# Mutational analysis of a minibinder against a bacterial ester cyclase

Target sequence: MEDARWFTGLPPGPEGVRKLFGSFGAIEQKWTIEDVIAEGDKVVVRATNTCTQESFFGIPSHGREQTFTATFIHRIVEGKIIETWRNADDLGRVLQLGARIEPGISGQ

Starting binder sequence: MTDKEYDEIVDEVFDEHEEELKAFPKQAKEAKKQVKDFAKRKGLNKIAVIALALHMVYEVIYSN

Folding the sequences together gives this model.
Amino acid sequence: MEDARWFTGLPPGPEGVRKLFGSFGAIEQKWTIEDVIAEGDKVVVRATNTCTQESFFGIPSHGREQTFTATFIHRIVEGKIIETWRNADDLGRVLQLGARIEPGISGQ
Amino acid sequence: MTDKEYDEIVDEVFDEHEEELKAFPKQAKEAKKQVKDFAKRKGLNKIAVIALALHMVYEVIYSN
Repeated sequence: MEDARWFTGLPPGPEGVRKLFGSFGAIEQKWTIEDVIAEGDKVVVRATNTCTQESFFGIPSHGREQTFTATFIHRIVEGKIIETWRNADDLGRVLQLGARIEPGISGQ
Repeated sequence: MTDKEYDEIVDEVFDEHEEELKAFPKQAKEAKKQVKDFAKRKGLNKIAVIALALHMVYEVIYSN
């Protein structure tokens, strides 16, 4: 009998993509699509999000609206997104919420 | 592609997820309009339109 205790990641294929999107946790958001580029089996979506999330990385928003950019690369098979890579401007978000950036060792 | 063809492709993608999208009717309507308008303005090919529509469907369903 196969034992499932040896895996912990997102499932492959469309289920993994759906779980990735679900992990974002945004509330009351609006996406503006900035660019779409298709080549081969990949489609790049560059977008700007405006949202009011209650907190981000434990930093409360206090009702502040956040605006950040994200870039997705989707792999498309038979009309479905089966894999996604995403980068988003999380630094910009935490700065908008009032976080400060301190140099580590060099900031003595 | 023609405007009608863009509309049909986008409508089909959104209709395939209607059960999940009905929980967010305002967001779904706004997302669909944005996809259609963007696709027509940029002249996206069919694969790009489908991917953008799916992307926005997933944003509505799973990010609210």

The target is a bacterial ester cyclase, and the binder is a helical protein of 64 residues. The site lies largely on the target's strands, where Trp31, Ile33, Val36, Val43, Val45, Phe72, Ile76 and Ile81 form a hydrophobic surface near Phe21 and the polar His74. The binder covers it with its third helix, while Gln34 and Phe38 of its second helix meet the target's strand from Trp31 to Val36.

All structures and outcomes here come from computation, not from experiment. Each trial mutates the running best, initially the starting binder, and is compared with it.

## Trial 1: Leu54 to Ala and Tyr58 to Glu

This pair scores far below the starting binder. On the third helix, Ala54 still touches the target's Ile81 but loses Lys80, and Glu58 gives up the tyrosine's packing against target Val17 and Phe21. The binder's His55 and Glu59 also lose Phe21. Both mutations remove nonpolar surface, a likely cause of the decline.

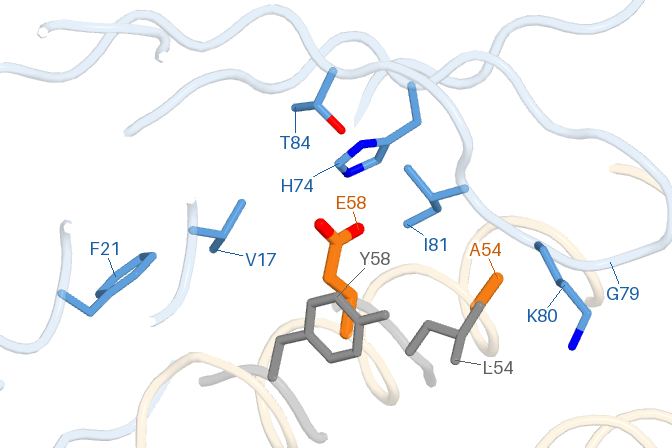
Leu54 to Ala and Tyr58 to Glu near target Val17, Phe21, Lys80 and Ile81, with old side chains gray, new ones orange and target residues blue. Throughout, dashed lines are the polar contacts of just the one model drawn; the text follows the consensus of the predictions, so the two can differ.

## Trial 2: Leu52 to Arg and Tyr58 to Phe

The variant scores far below the running best and has no reliable predicted placement. Leu52 normally sits against the target's Ile33, Val36 and Val45. Burying a charge there is a likelier cause than removing the hydroxyl of Tyr58, although neither mutation is tested alone.

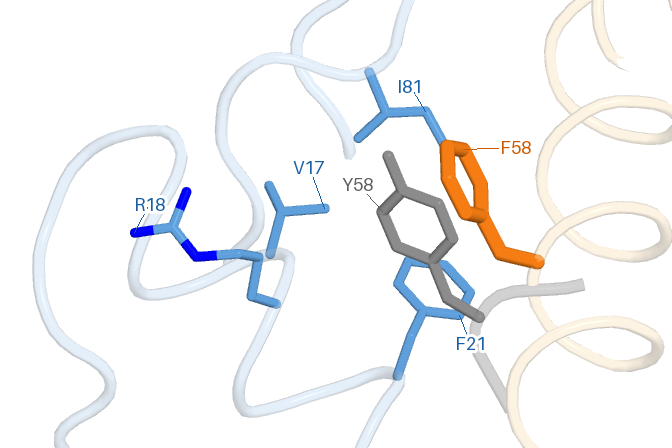
Tyr58 to Phe beside target Val17, Arg18, Phe21 and Ile81.

## Trial 3: Phe38 to Tyr and His55 to Leu

Together these score far below the running best, and the model cannot place the binder with confidence. Phe38 lies along target Ile33 to Val36. His55 packs against target Phe21, Val45 and Phe72 and hydrogen-bonds to His74, a bond that a leucine side chain cannot make. This trial alone cannot assign responsibility.

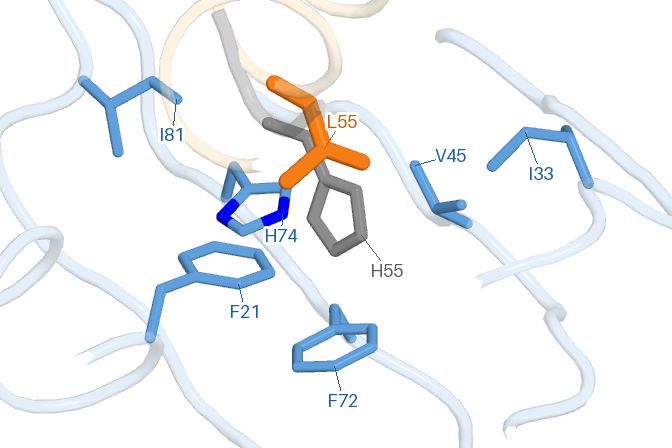
His55 to Leu among target Phe21, Val45, Phe72 and His74.

## Trial 4: Phe38 to Ser and Leu44 to Met

The result scores below the running best. Met44 preserves the loop's contact with target Val36, but Ser38 only grazes Ile33, where phenylalanine covered the strand as far as Val36. The binder's Gln34 also loses its hydrogen bond to the backbone of target Ile33. Reduced coverage of the strand seems to outweigh a new bond from binder Lys42 to the backbone of target Glu34.

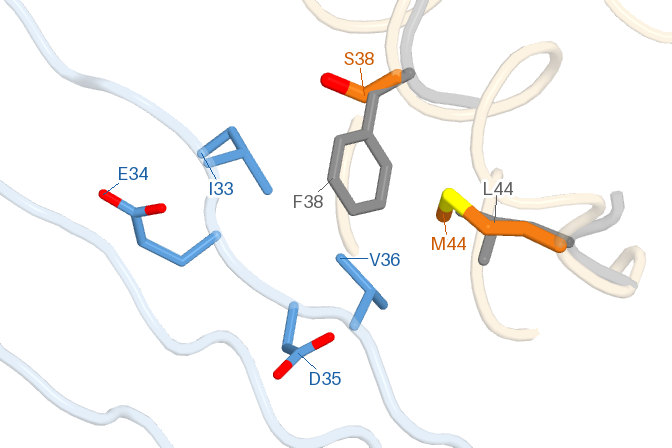
Phe38 to Ser and Leu44 to Met along target Ile33 to Val36.

## Trial 5: Ala48 to Asp and Ile50 to Leu

With these mutations the design scores far below the running best, and its position becomes uncertain. Ala48, on the third helix, lightly touches the target's Val36, Ala38 and Val43, while Ile50 rests on Gly79. A carboxylate in those nonpolar surroundings is plausibly more disruptive than the exchange of isoleucine for leucine.

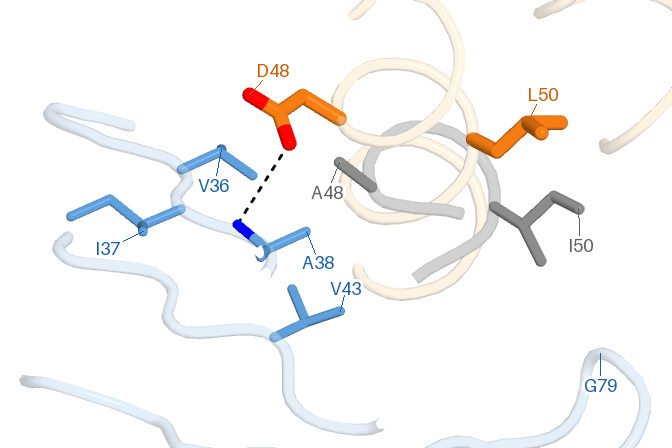
Ala48 to Asp and Ile50 to Leu near target Val36, Ala38, Val43 and Gly79.

## Trial 6: Phe38 to Met and Asn64 to Lys

This combination scores about level with the running best and is not kept. Met38 packs only against target Ile33, and the terminal Lys64 is as peripheral as the asparagine was. New contacts, including a salt bridge from binder Lys42 to target Asp35, may offset the loss of the ring.

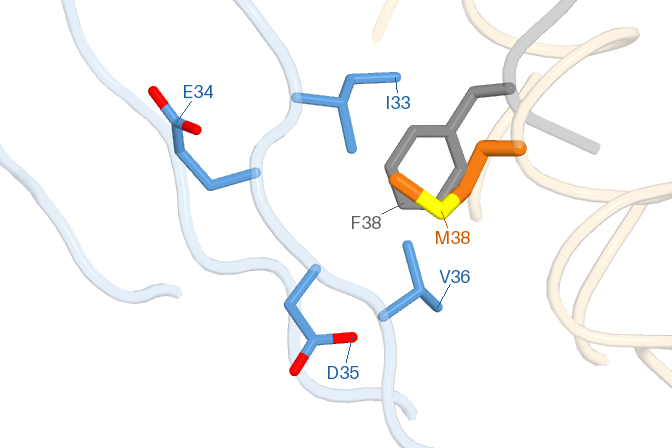
Phe38 to Met beside target Ile33, Glu34, Asp35 and Val36.

## Trial 7: Phe38 to Tyr

On its own, this mutation scores above the running best and is carried forward. Tyr38 no longer packs against target Glu34, but it retains Ile33, Asp35 and Val36 and adds a hydrogen bond to the Val36 backbone. Tyrosine seems suited to this strand because its hydroxyl can engage the main chain while its ring covers nonpolar side chains. The result also implicates His55 to Leu in the outcome of trial 3.

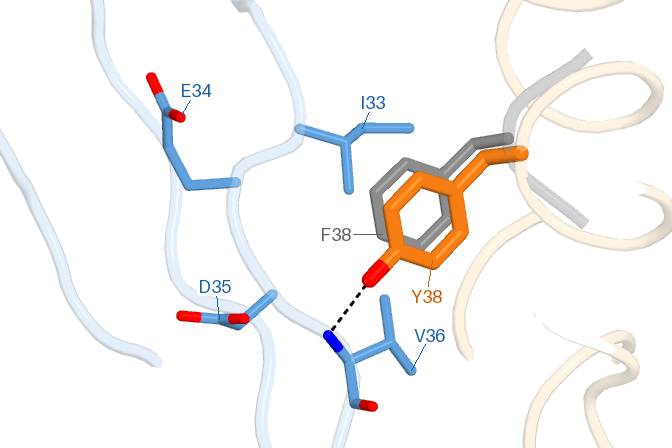
Phe38 to Tyr against target Ile33, Glu34, Asp35 and Val36.

## Trial 8: Ile47 to Met and His55 to Tyr

The pair scores far below the running best, with no dependable model of the complex. Ile47 had packed against target Ile76. Tyrosine is longer than histidine and may be unable to fit beside target Val45 and Phe72 while bonding to His74, though Met47 could also contribute.

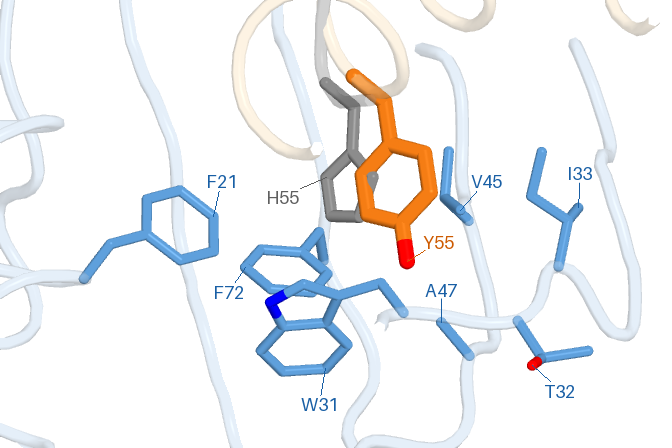
His55 to Tyr among target Phe21, Trp31, Ile33, Val45 and Phe72.

## Trial 9: His55 to Leu and Tyr62 to Phe

This variant scores far below the running best and also lacks a reliable placement. Phe62 retains the ring that lay against target Arg18 and Phe21, whereas Leu55 cannot bond to target His74. The same outcome has now followed each replacement of His55, always alongside a different mutation, which suggests that the histidine's size and polarity matter.

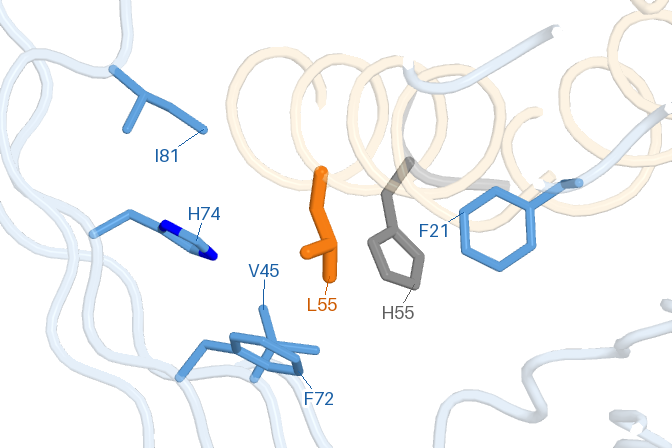
His55 to Leu near target Phe21, Val45, Phe72, His74 and Ile81.

## Trial 10: Val13 to Ile and Ser63 to Gly

The double mutant scores above the running best, and both mutations are kept. Position 13, on the first helix, makes no lasting target contact with either side chain. In the terminal loop, the backbone hydrogen bond from Ser63 to target Gln29 gives way to one between the backbones of Gly63 and target Ala26. Glycine's flexibility may help the tail settle, or Ile13 may improve the binder's own packing; the trial does not separate them.

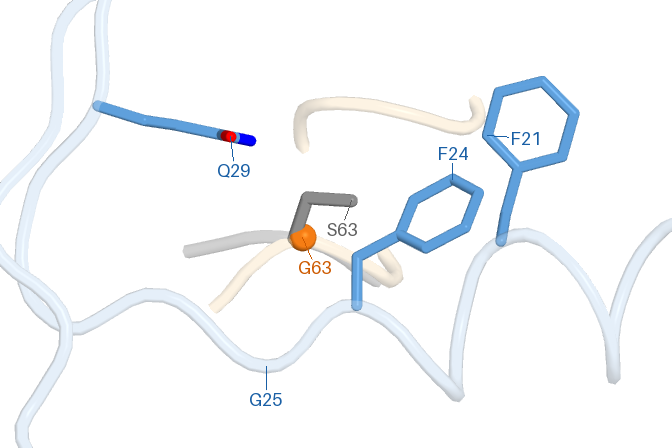
Ser63 to Gly near target Phe21, Phe24, Gly25 and Gln29.

## Trial 11: Leu44 to Phe and Asn64 to Asp

These mutations score far below the running best and leave the binding mode unresolved. Leu44 had packed against target Val36, while Asn64 only brushed target Ala26 and Ile27. A rigid ring might crowd the loop, or an extra negative charge might displace the tail, but the contacts do not decide the matter.

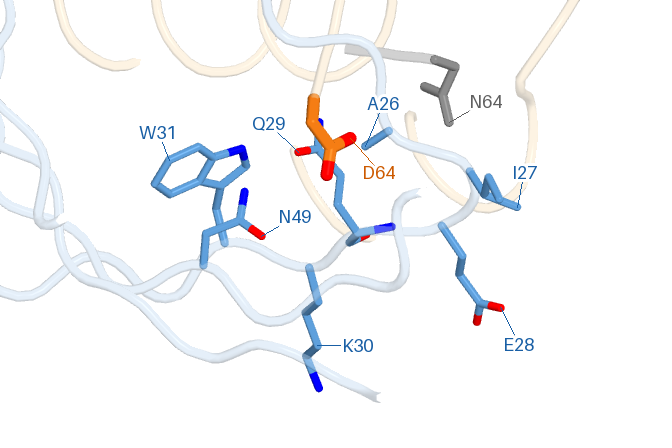
Asn64 to Asp near target Ala26, Ile27, Glu28 and Gln29, with the variant overlaid on the earlier design's pose.

## Trial 12: Asn45 to Pro

The proline variant scores roughly the same as the running best and is set aside. Both residues make only glancing contact with target Ala38, so the loop before the third helix appears to accept proline without benefiting from it.

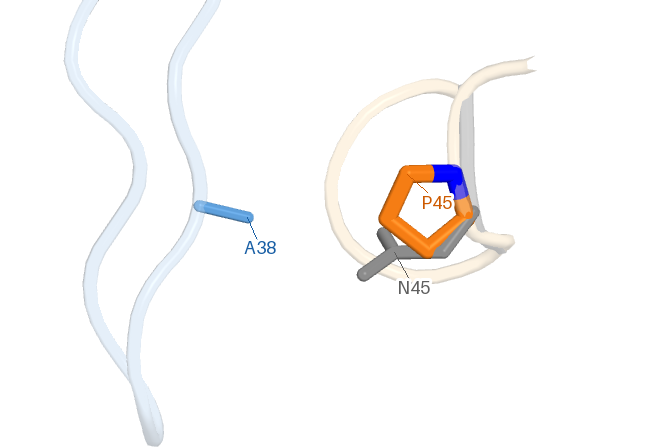
Asn45 to Pro beside target Ala38.

## Trial 13: Glu30 to Thr and Leu54 to Ile

Here the design scores below the running best. Thr30, on the second helix, loses the glutamate's salt bridge with target Lys30, and the binder's Gln34 loses both packing and hydrogen bonding with target Ile33. Ile54 keeps target Ile81 but, like Ala54 earlier, misses Lys80. Any of these losses could contribute.

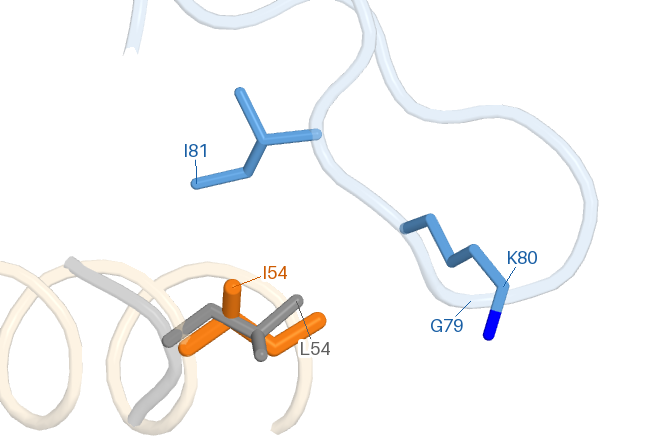
Leu54 to Ile beside target Gly79, Lys80 and Ile81.

## Trial 14: Asn45 to Pro and Glu59 to Arg

This pair scores above the running best and replaces it. Pro45 still only skims target Ala38 and was neutral alone, so Arg59 is the probable source of the gain. Glu59 had packed against target Phe21 and Trp31 and hydrogen-bonded to Trp31. Arg59 keeps the backbone bond to target Gln29 and lies against Trp31 and Phe72, aromatic rings that can favor a long, cationic side chain.

The binder also shifts. Its Tyr62 leaves target Arg18 and Phe21, while its Asn64 now packs against target Trp31 and Phe68 and forms a backbone hydrogen bond to Arg86.

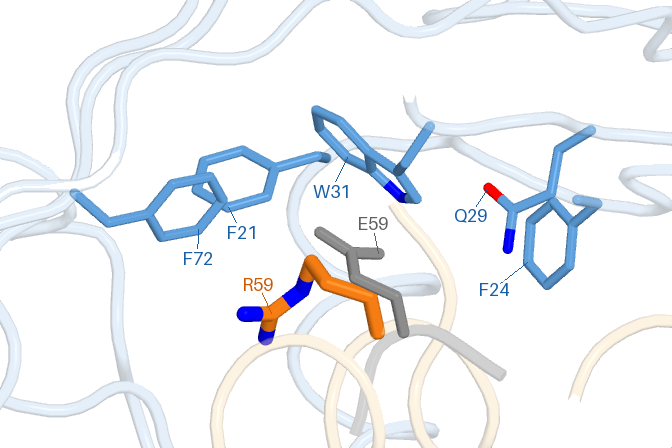
Glu59 to Arg among target Phe21, Gln29, Trp31 and Phe72.

## Trial 15: Gly63 to Leu

Leucine at this position scores below the running best. Where glycine made only light contacts, Leu63 packs against target Phe21 and Gln29 and bonds to Gln29 through its backbone. However, the binder's Asn64 loses target Trp31, Phe68 and Arg86. The local gain apparently costs the tail a more favorable arrangement.

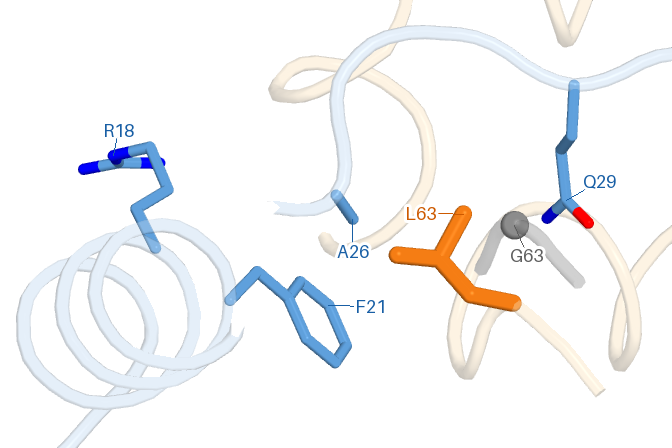
Gly63 to Leu near target Arg18, Phe21, Ala26 and Gln29.

## Trial 16: Met56 to Asp

This mutation scores below the running best. Met56, on the third helix, covers target Trp31 and Ile33, whereas the short, charged aspartate holds no stable contact. The binder shifts, gaining packing against target Phe21 and Val43 but losing the hydrogen bonds from its Gln34 to target Ile33 and its Arg59 to target Gln29. This patch appears to need a nonpolar partner.

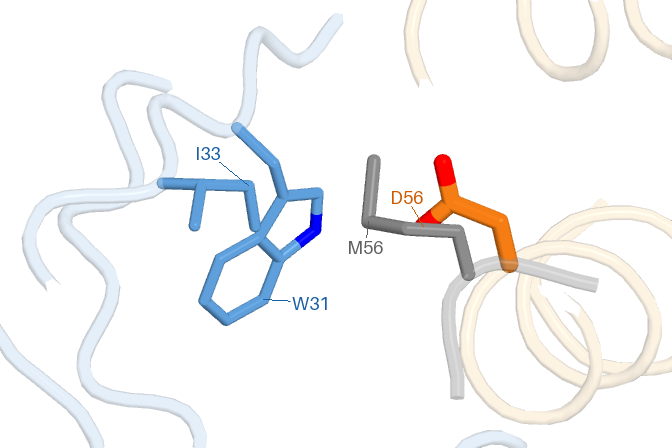
Met56 to Asp beside target Trp31 and Ile33.

## Trial 17: Tyr62 to Trp

The tryptophan variant scores on a par with the running best and is not adopted. Tyr62 has no persistent target contact in the current arrangement, and the larger ring only brushes target Gly13 and Phe21. Small packing gains by the binder's Gln34 and His55 bring no clear advantage.

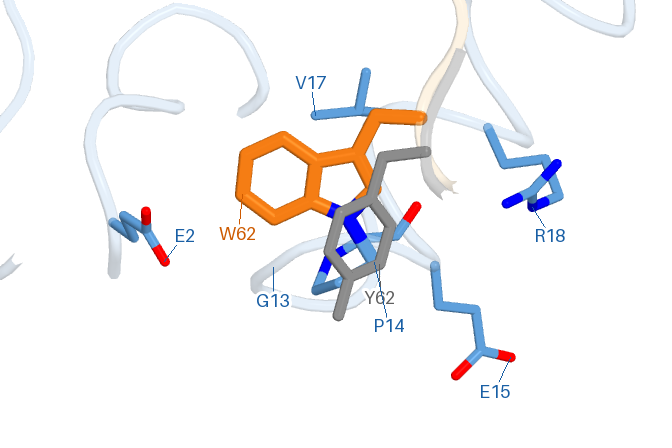
Tyr62 to Trp near target Gly13, Pro14, Val17 and Arg18.

## The final design and what the target favors

The best design is that of trial 14, which carries Val13 to Ile, Phe38 to Tyr, Asn45 to Pro, Glu59 to Arg and Ser63 to Gly. It scores far above the starting binder, and its interface is predicted with confidence.

Final binder sequence: MTDKEYDEIVDEIFDEHEEELKAFPKQAKEAKKQVKDYAKRKGLPKIAVIALALHMVYRVIYGN

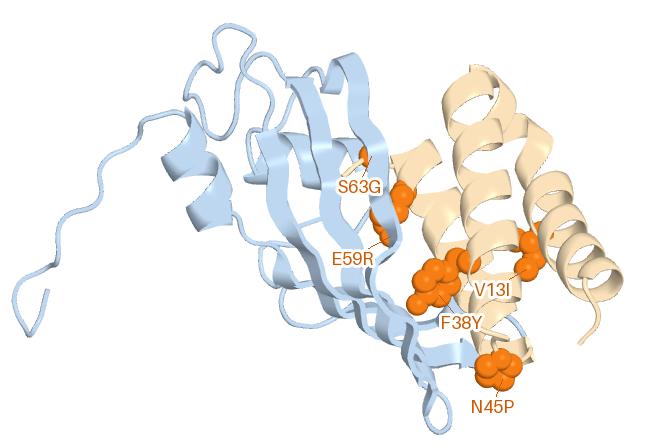
The final complex, with the target pale blue, the binder pale orange and side chains that differ from the start shown as orange spheres.

The predictions favor a nonpolar face on the binder's third helix. Ile47, Ala51 and Leu52 cover the target's Ile33, Val36, Val43, Val45 and Ile76; Ile50, Leu54 and Tyr58 meet its Gly79 to Ile81; and Met56 covers its Trp31 and Ile33. Within this face they favor histidine at position 55, bonded to target His74, and arginine at 59, against target Trp31 and Phe72.

Along the target strand from Trp31 to Val36, the preferred side chains combine packing with hydrogen bonds to the backbone, as the binder's Gln34 and Tyr38 do, with Leu44 adding cover over target Val36. At the binder's tail, glycine at 63 lets Asn64 reach target Trp31, Phe68 and Arg86.

The predictions argue against aspartate at binder position 56 and leucine at 63. Less directly, since the evidence comes from paired mutations, they also discourage replacing His55, placing charge at 48, 52 or 58, shortening the side chains at 38 or 54, and combining Phe44 with Asp64.